Mutational analysis of a minibinder against a Paraburkholderia (p)ppGpp synthase/HD superfamily hydrolase

The target was a Paraburkholderia protein, or possibly one domain of it, annotated as a (p)ppGpp synthase/HD superfamily hydrolase. The site spanned several helices and adjoining loops, with both nonpolar and acidic side chains, and the 67-residue binder lay against it with two helices. All structures and binding effects were predicted in silico rather than measured.

Target sequence: MSTVEGVTPDMVAAAWLHDTVEDTDVPLSLIETEFGVSIARLVHELTAVSGPNDGDRATRKALDRAHTAAASTAAHTIKAADLISNLRTVEARDPAFAKIYMAEKALLLEVLVRADAGLCCTVRSILQNYHERHAAHRI

Starting binder sequence: SELRERIERIKRELREIMDDVRERLKRVYRRLGFSDEEIKRLLRKSKKEGKSFAPVMVLYAARKADR

Structure prediction before any mutation:
């Protein structure tokens, strides 16, 4: 039983901070110094662990999903919120890539077992709507 | 309306959190040796994307339990 009231100011800060520093190579130790251990742990859990030398795209995404699977309830809930935001926009921005993106994010949703159930339902609804709209080839 | 006022209060609280994070992140960048101009450029990404509120707004809307 997860509750939406389990969303804390630290979770909000970590979600925004992670998105903000993603391309800057800021050391996690410095994040811990300036933001504290709770926020730094969340940022670490949200950060991809694979790099270019870890294989092809599918292999890298699987490594990152395994890292996410081990993450806290708070991190799973943040990831579910991130999915909702990205899934709502990807089809309009890049329709050709959206098919691959939707498939990859369906796999990610499957590991978010601790995330807020309401957010996960929303993610699942977006994925189902996409699939239904693009199943017209069964004509 | 009462619902609109609750939403506006939530948005204000969110901006306060984001402003606090931004100020503390400036200290991080200064410790890494970035100039004030470089810091402004780095932080412009998050300011520009703040209107999307993408994951942050979804998370904060979920905090109030209803949408």
């Amino acid at each position: 039983m997860s509750t939406v009231e389990g969303v804390t100011p630290d979770m909000v800060a970590a979600a925004w901070l992670h998105d903000t520093v993603e391309d800057t190579d800021v050391p996690l130790s410095l994040i811990e110094t300036e933001f504290g251990v709770s926020i730094a742990r969340l940022v670490h859990e949200l950060t991809a662990v694979s790099g270019p030398n870890d294989g092809d795209r599918a292999t890298r995404k699987a490594l990152d999903r395994a890292h996410t699977a081990a993450a806290s309830t708070a991190a799973h809930t943040i990831k579910a919120a991130d999915l909702i935001s990205n899934l709502r926009t990807v089809e309009a921005r890049d329709p050709a890539f959206a098919k691959i993106y939707m498939a990859e994010k369906a796999l990610l949703l499957e590991v978010l077992v601790r995330a807020d159930a309401g957010l996960c339902c929303t993610v699942r609804s977006i994925l189902q709507n996409y699939h239904e709209r693009h199943a017209a080839h069964r004509i | 309306s009462e619902l609109r006022e609750r939403i506006e209060r939530i948005k204000r609280e969110l901006r306060e959190i984001m402003d606090d994070v931004r100020e503390r992140l400036k200290r991080v960048y200064r410790r890494l040796g970035f100039s004030d101009e470089e810091i402004k450029r780095l932080l412009r990404k998050s300011k520009k994307e703040g209107k999307s509120f993408a994951p942050v707004m979804v998370l904060y809307a979920a905090r109030k339990a209803d949408r």

Each mutant was compared with the parent sequence, meaning the best design up to that point. Residues belong to the binder unless assigned to the target.

Leu25→Asp/Lys45→Phe/Arg67→Ile lowered predicted binding and gave no reliable pose. In the first helix, Leu25 had rested on target Leu17, Thr20 and Val21, while Lys45 in the second had formed a salt bridge with target Asp23. Burying a carboxylate and losing that bridge were both plausible costs; the terminal Arg67 had hardly reached the target.

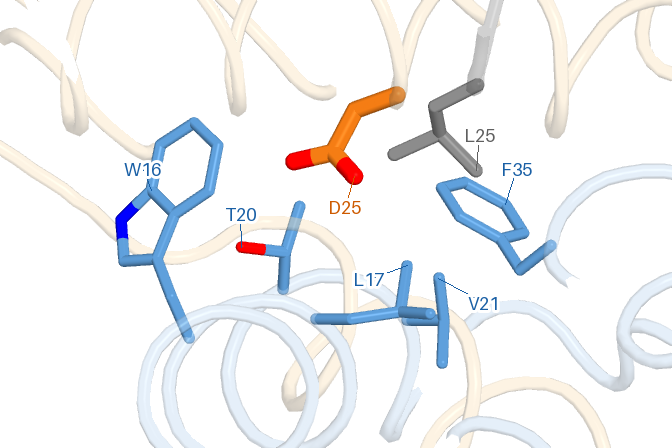
Leu25→Asp, overlaid on the parent pose near target Leu17, Thr20 and Val21, with the old side chain gray, the new one orange and target residues blue. Throughout, dashed lines are the polar contacts of just the one model drawn; the discussion ignores those that don't recur across predictions.

Where Met18→Tyr/Arg31→Glu was made, modelled affinity was roughly preserved, and the parent was kept. Tyrosine lay against target Trp16 as methionine had. Glu31 lost the salt bridge to target Glu34 but still touched target Leu30. The pose shifted, and new contacts elsewhere may have offset the loss.

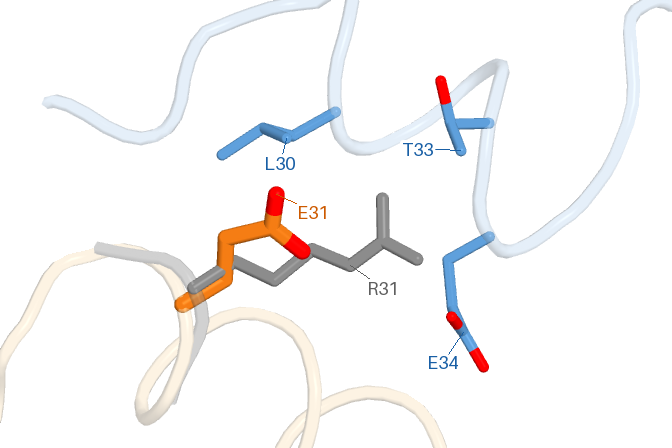
Arg31→Glu beside target Leu30 and Glu34.

For the binder carrying Ser46→Gln/Ala54→Ile/Leu59→Tyr, predicted association was favored, and this mutant became the parent. Position 46 moved from target Thr20 to Trp16, whose broad ring suits a longer side chain. Neither Ile54 nor Tyr59 held a steady contact, although Leu59 had touched target Val7, Thr77 and Ala81. The pose shifted, bringing Phe53 onto target Ala15 and Val56 onto target Ala81 and Ile84, so no single mutation could be credited.

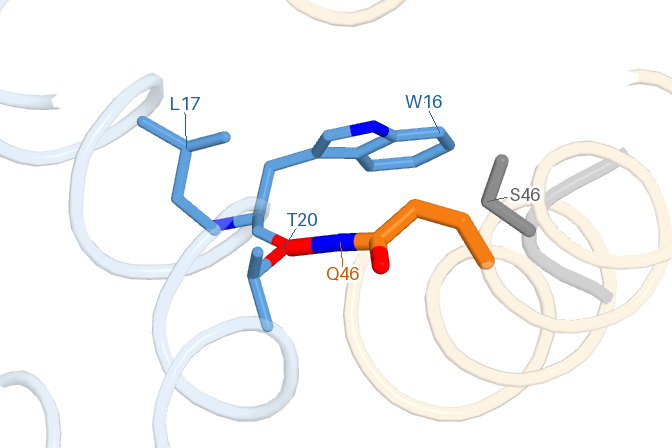
Ser46→Gln near target Trp16 and Thr20.

According to the model, Glu13→Ala/Arg24→Gln greatly decreased binding, leaving the pose uncertain. Glu13 had touched target Met1, and Arg24 had lain against target Phe35. Glutamine lacks arginine's reach and charge, which may have mattered beside the acidic target Glu34.

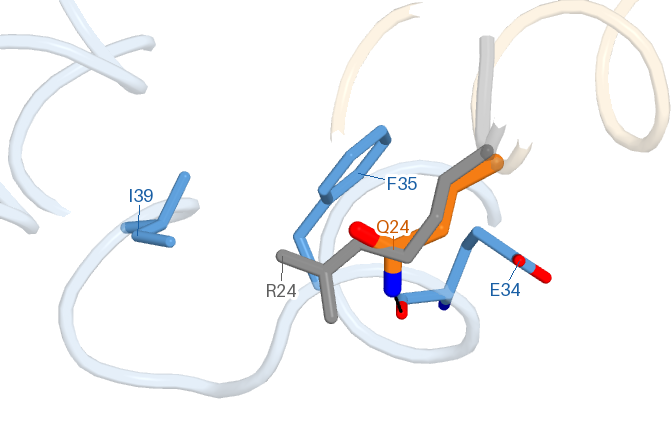
Arg24→Gln beside target Glu34 and Phe35.

The Arg31→Asn/Leu32→Ile mutant was predicted to underperform the parent. Asn31 gave up the bridge to target Glu34, and Ile32 kept target Val26 but lost Pro27 and Leu30. Since an earlier mutant had tolerated losing that bridge, poorer packing by the β-branched isoleucine seemed the likelier cause.

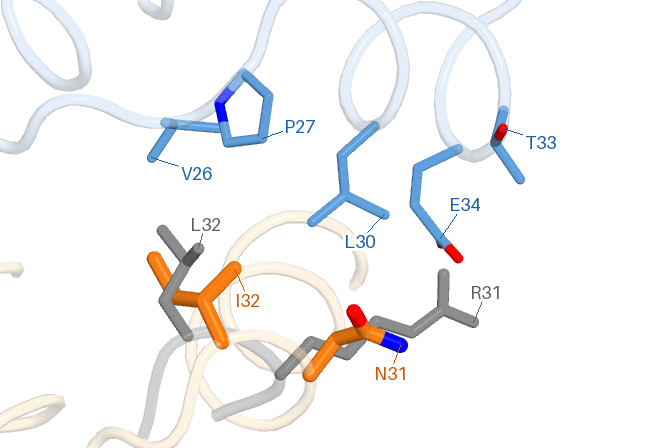
Arg31→Asn/Leu32→Ile near target Val26, Pro27, Leu30 and Glu34.

Glu13→Trp/Arg24→Gln/Arg27→His sharply lowered predicted binding, with no dependable pose. It placed a bulky ring by the target's N-terminus, again shortened the side chain on target Phe35, and removed the arginine at 27 that had paired with target Glu34.

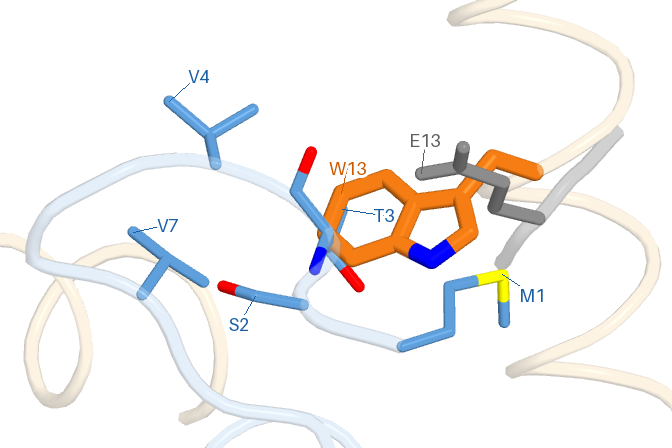
Glu13→Trp, overlaid on the parent pose near target Met1, Thr3 and Val4.

With Arg27→Ser alone, computed affinity slipped and the pose became uncertain. Serine is too short and is uncharged, so this mutant suggested that the salt bridge from Arg27 to target Glu34 helped hold the first helix in place.

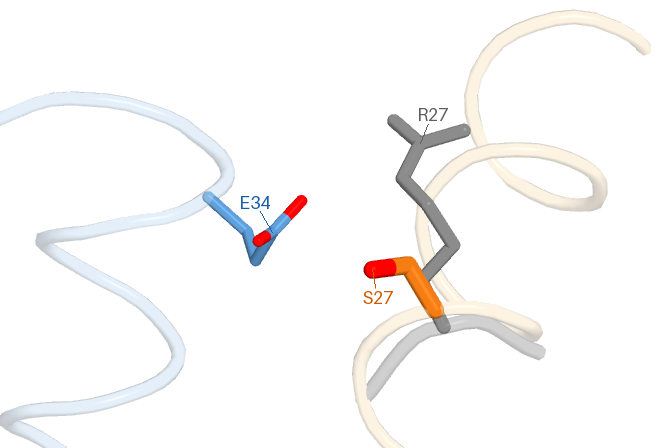
Arg27→Ser opposite target Glu34.

For Leu14→Phe, modelled association was favored over the parent, and the mutation was carried forward. Leucine had reached only target Val12, whereas the larger ring also reached target Val7. Fuller coverage of this nonpolar patch probably outweighed the accompanying loss of the bridge between Lys45 and target Asp23.

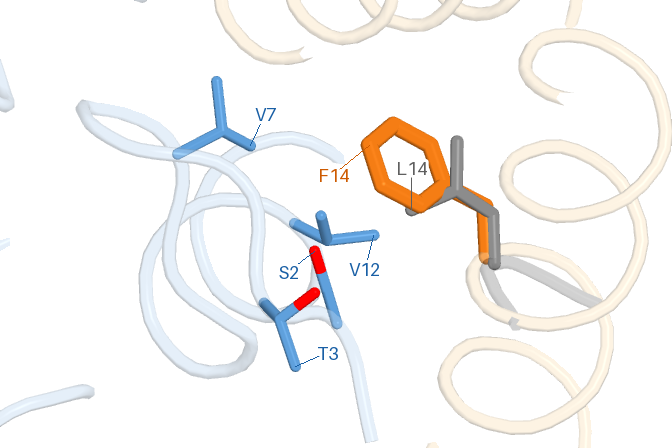
Leu14→Phe beside target Val7 and Val12.

In the model, Val21→Pro/Arg31→Lys/Phe53→Tyr greatly decreased binding, and no pose could be trusted. Val21 had sat among target Ala13, Trp16, Leu17 and Phe35, where proline would probably distort the binder's helix. The milder changes, at the bridge to target Glu34 and the ring on target Ala15 and Trp16, could not be judged separately.

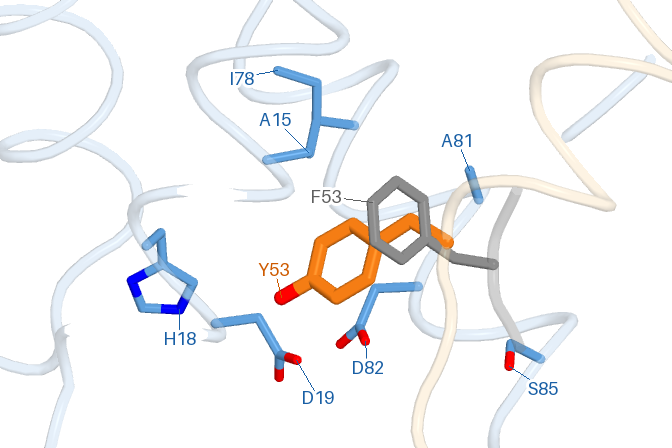
Phe53→Tyr near target Ala15, Ala81 and Asp82.

The Phe53→Leu/Tyr60→Leu mutant outperformed the parent in predicted binding and replaced it. Leu53 kept target Ala15 and exchanged Trp16 for Ala81 and Asp82. Leu60 retained target Val7, Asp116 and Leu119 but lost Thr77. Met57 also settled onto target Met11, Val12 and Ala15, suggesting that smaller side chains let the second helix seat better.

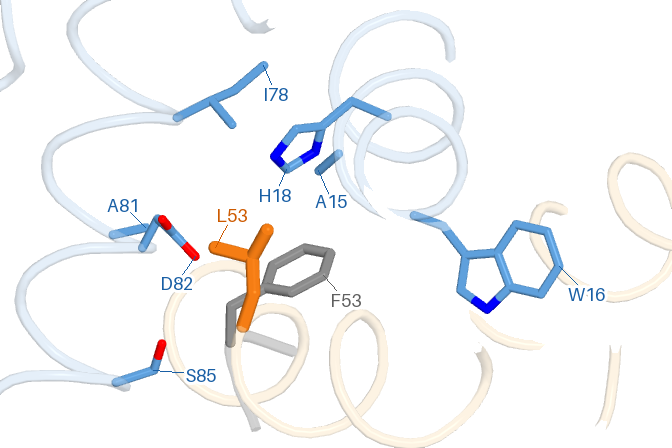
Phe53→Leu among target Ala15, Trp16, Ala81 and Asp82.

Ile17→Val/Val28→Ile/Ala61→Ser lowered computed binding. The shorter Val17 lost target Pro9, and Ser61 put a hydroxyl against the nonpolar target Val7. Ile28 added target Ile31 and Phe35 to its neighbors, but the extra contact did not yield a better design.

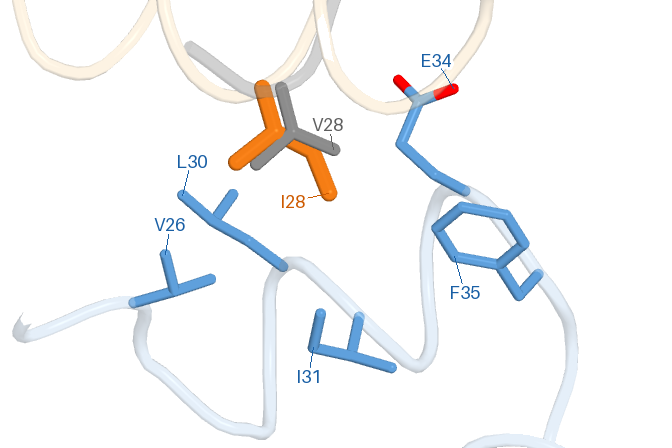
Val28→Ile near target Leu30, Ile31, Glu34 and Phe35.

Where Arg27→Glu/Leu60→Glu/Ala61→Met was made, predicted affinity fell steeply. Glu27 could no longer pair with target Glu34, and Glu60 left target Val7 while lying close to target Asp116. Acids facing acids probably cost more than Met61 could recover by reaching target Thr3 and Val4.

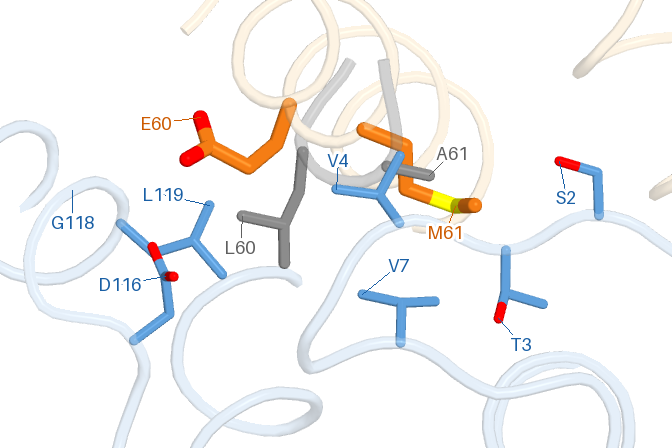
Leu60→Glu/Ala61→Met near target Val4, Val7, Asp116 and Leu119.

For Glu13→Ser/Ala61→Phe, modelled association was strongly disfavored. Position 13 lost only a marginal contact with target Thr3. Phe61 extended from target Val7 to Val4 and Glu5, but Met57 left target Val12 and Ala15. As with methionine at 61, bulk may have wedged the helix away.

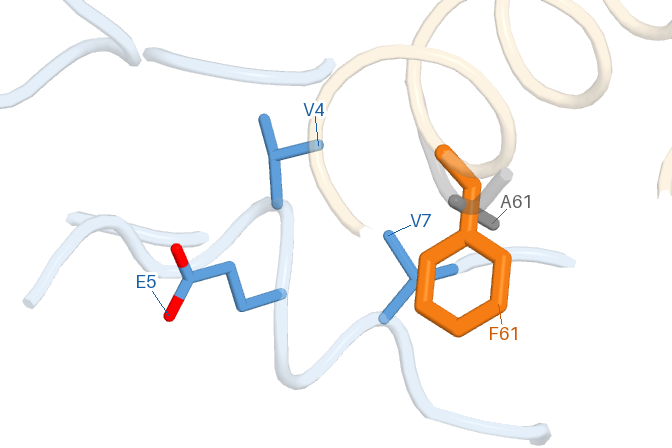
Ala61→Phe beside target Val4, Glu5 and Val7.

According to the model, Val28→Thr/Arg67→Tyr greatly decreased binding. Thr28 still touched target Leu30 and Glu34, and position 67 had no steady partner before or after. Arg24 and Arg27 stopped packing against target Glu34, perhaps disturbed by the new hydroxyl, but the contacts did not fully explain so large a loss.

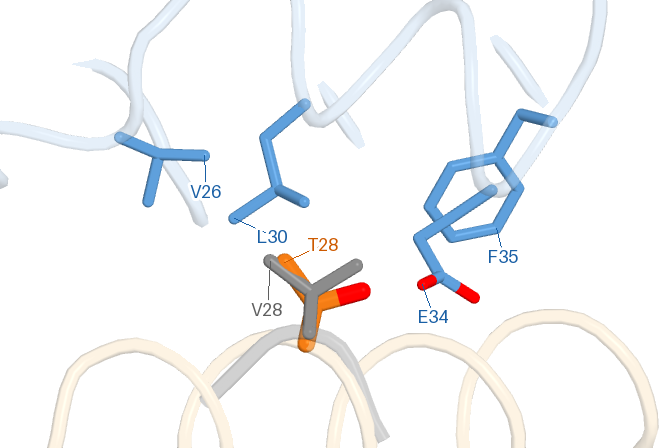
Val28→Thr near target Leu30 and Glu34.

The single mutant Arg24→Met was predicted to bind far less well than the parent and had no reliable pose. Arginine had packed against target Glu34 and Phe35 and hydrogen-bonded to the backbone of that glutamate. Methionine offers a nonpolar chain but no donor or charge, implicating the guanidinium group, consistent with both Gln24 mutants.

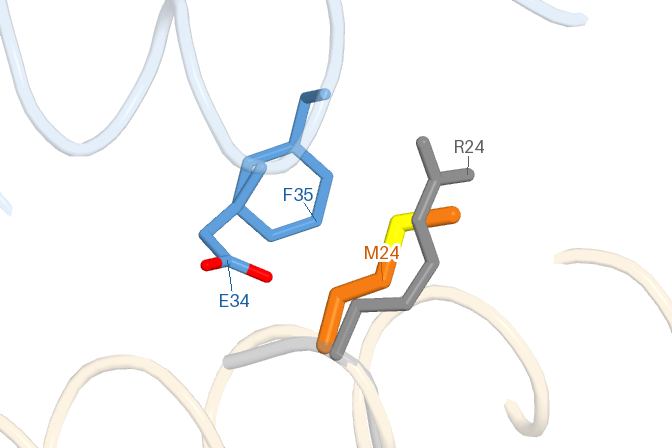
Arg24→Met beside target Glu34 and Phe35.

Glu13→Lys/Ser52→Thr/Leu60→Ile sharply lowered predicted binding. Lys13 only grazed target Val4, Thr52 gained a hydrogen bond to target Ser85, and Ile60 lost target Asp116 while keeping Val7 and Leu119. Two new β-branched residues may have strained the second helix, although the contacts alone left the drop unexplained.

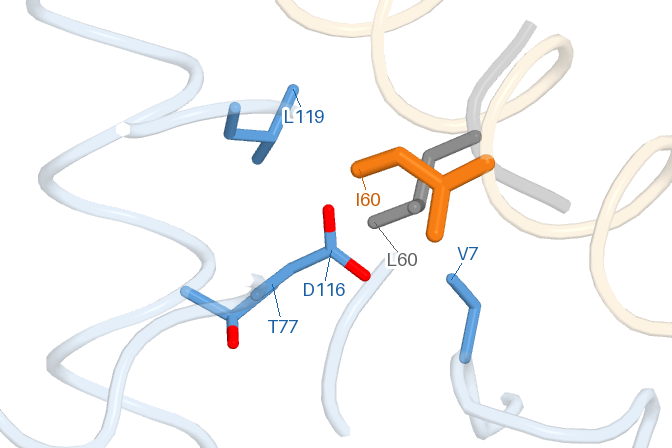
Leu60→Ile near target Val7, Asp116 and Leu119.

With Leu43→Asp, computed affinity was essentially preserved, and the parent was retained. Leucine had only brushed target Trp16, and aspartate made no steady contact, so this position apparently lay far enough out to tolerate a charge.

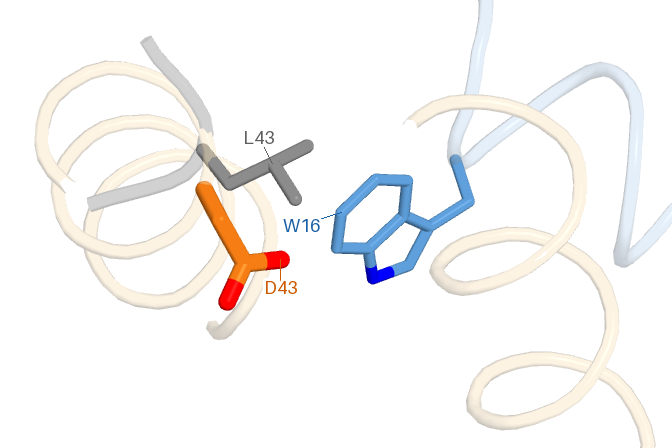
Leu43→Asp near target Trp16.

For Met18→Ile/Gly50→Asn, predicted association was favored, and both mutations were adopted. Ile18 kept target Trp16 and added Val12. Where glycine had made no steady contact, Asn50 lay against the same tryptophan and hydrogen-bonded to its backbone. Either change, or both, could have supplied the gain.

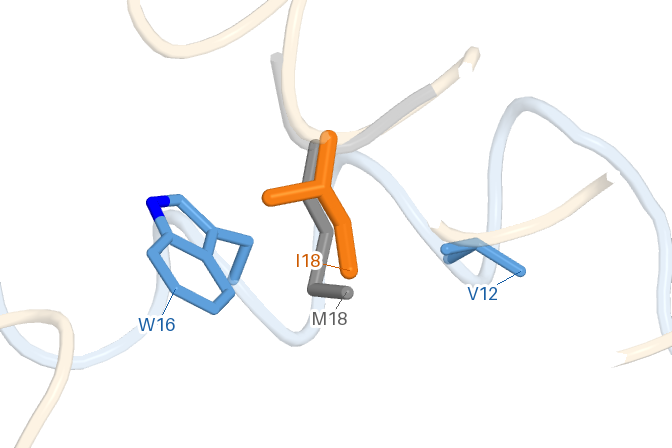
Met18→Ile beside target Val12 and Trp16.

This last mutant was the best overall, with a confidently modelled interface and far better predicted binding than the starting design. It carried Leu14→Phe/Met18→Ile/Ser46→Gln/Gly50→Asn/Phe53→Leu/Ala54→Ile/Leu59→Tyr/Tyr60→Leu.

Final binder sequence: SELRERIERIKREFREIIDDVRERLKRVYRRLGFSDEEIKRLLRKQKKENKSLIPVMVYLAARKADR

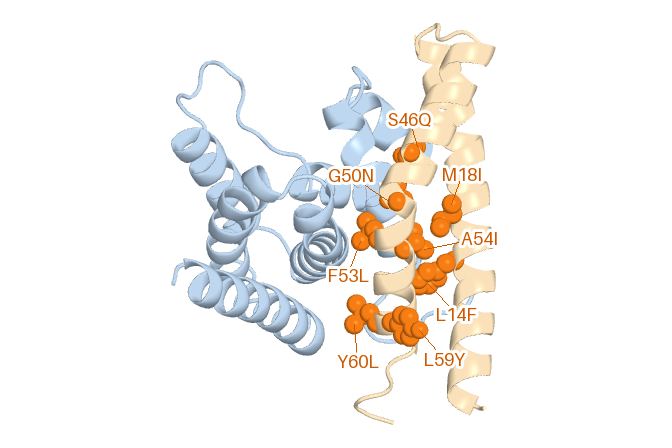
The final complex, with the target pale blue, the binder pale orange and side chains differing from the start as orange spheres.

Taken together, the predictions favored nonpolar coverage of target Val7, Val12, Trp16 and Leu17 by Phe14, Ile17, Ile18, Val21 and Leu25, with Val28 and Leu32 on target Val26 and Leu30. They favored arginine at 24 and 27 beside target Glu34, whereas the charge at 31 appeared less important. On the second helix, the preferred design placed the amides Gln46 and Asn50 at target Trp16, leucines at 53 and 60, Met57 on target Met11 and Ala15, and a small alanine at 61. Replacing Arg24 or Arg27 was disfavored even in single mutants. On the weaker evidence of combined mutations, the predictions also argued against acids at 25 or 60, proline at 21, bulk at 61, threonine at 28 and isoleucine at 32 or 60.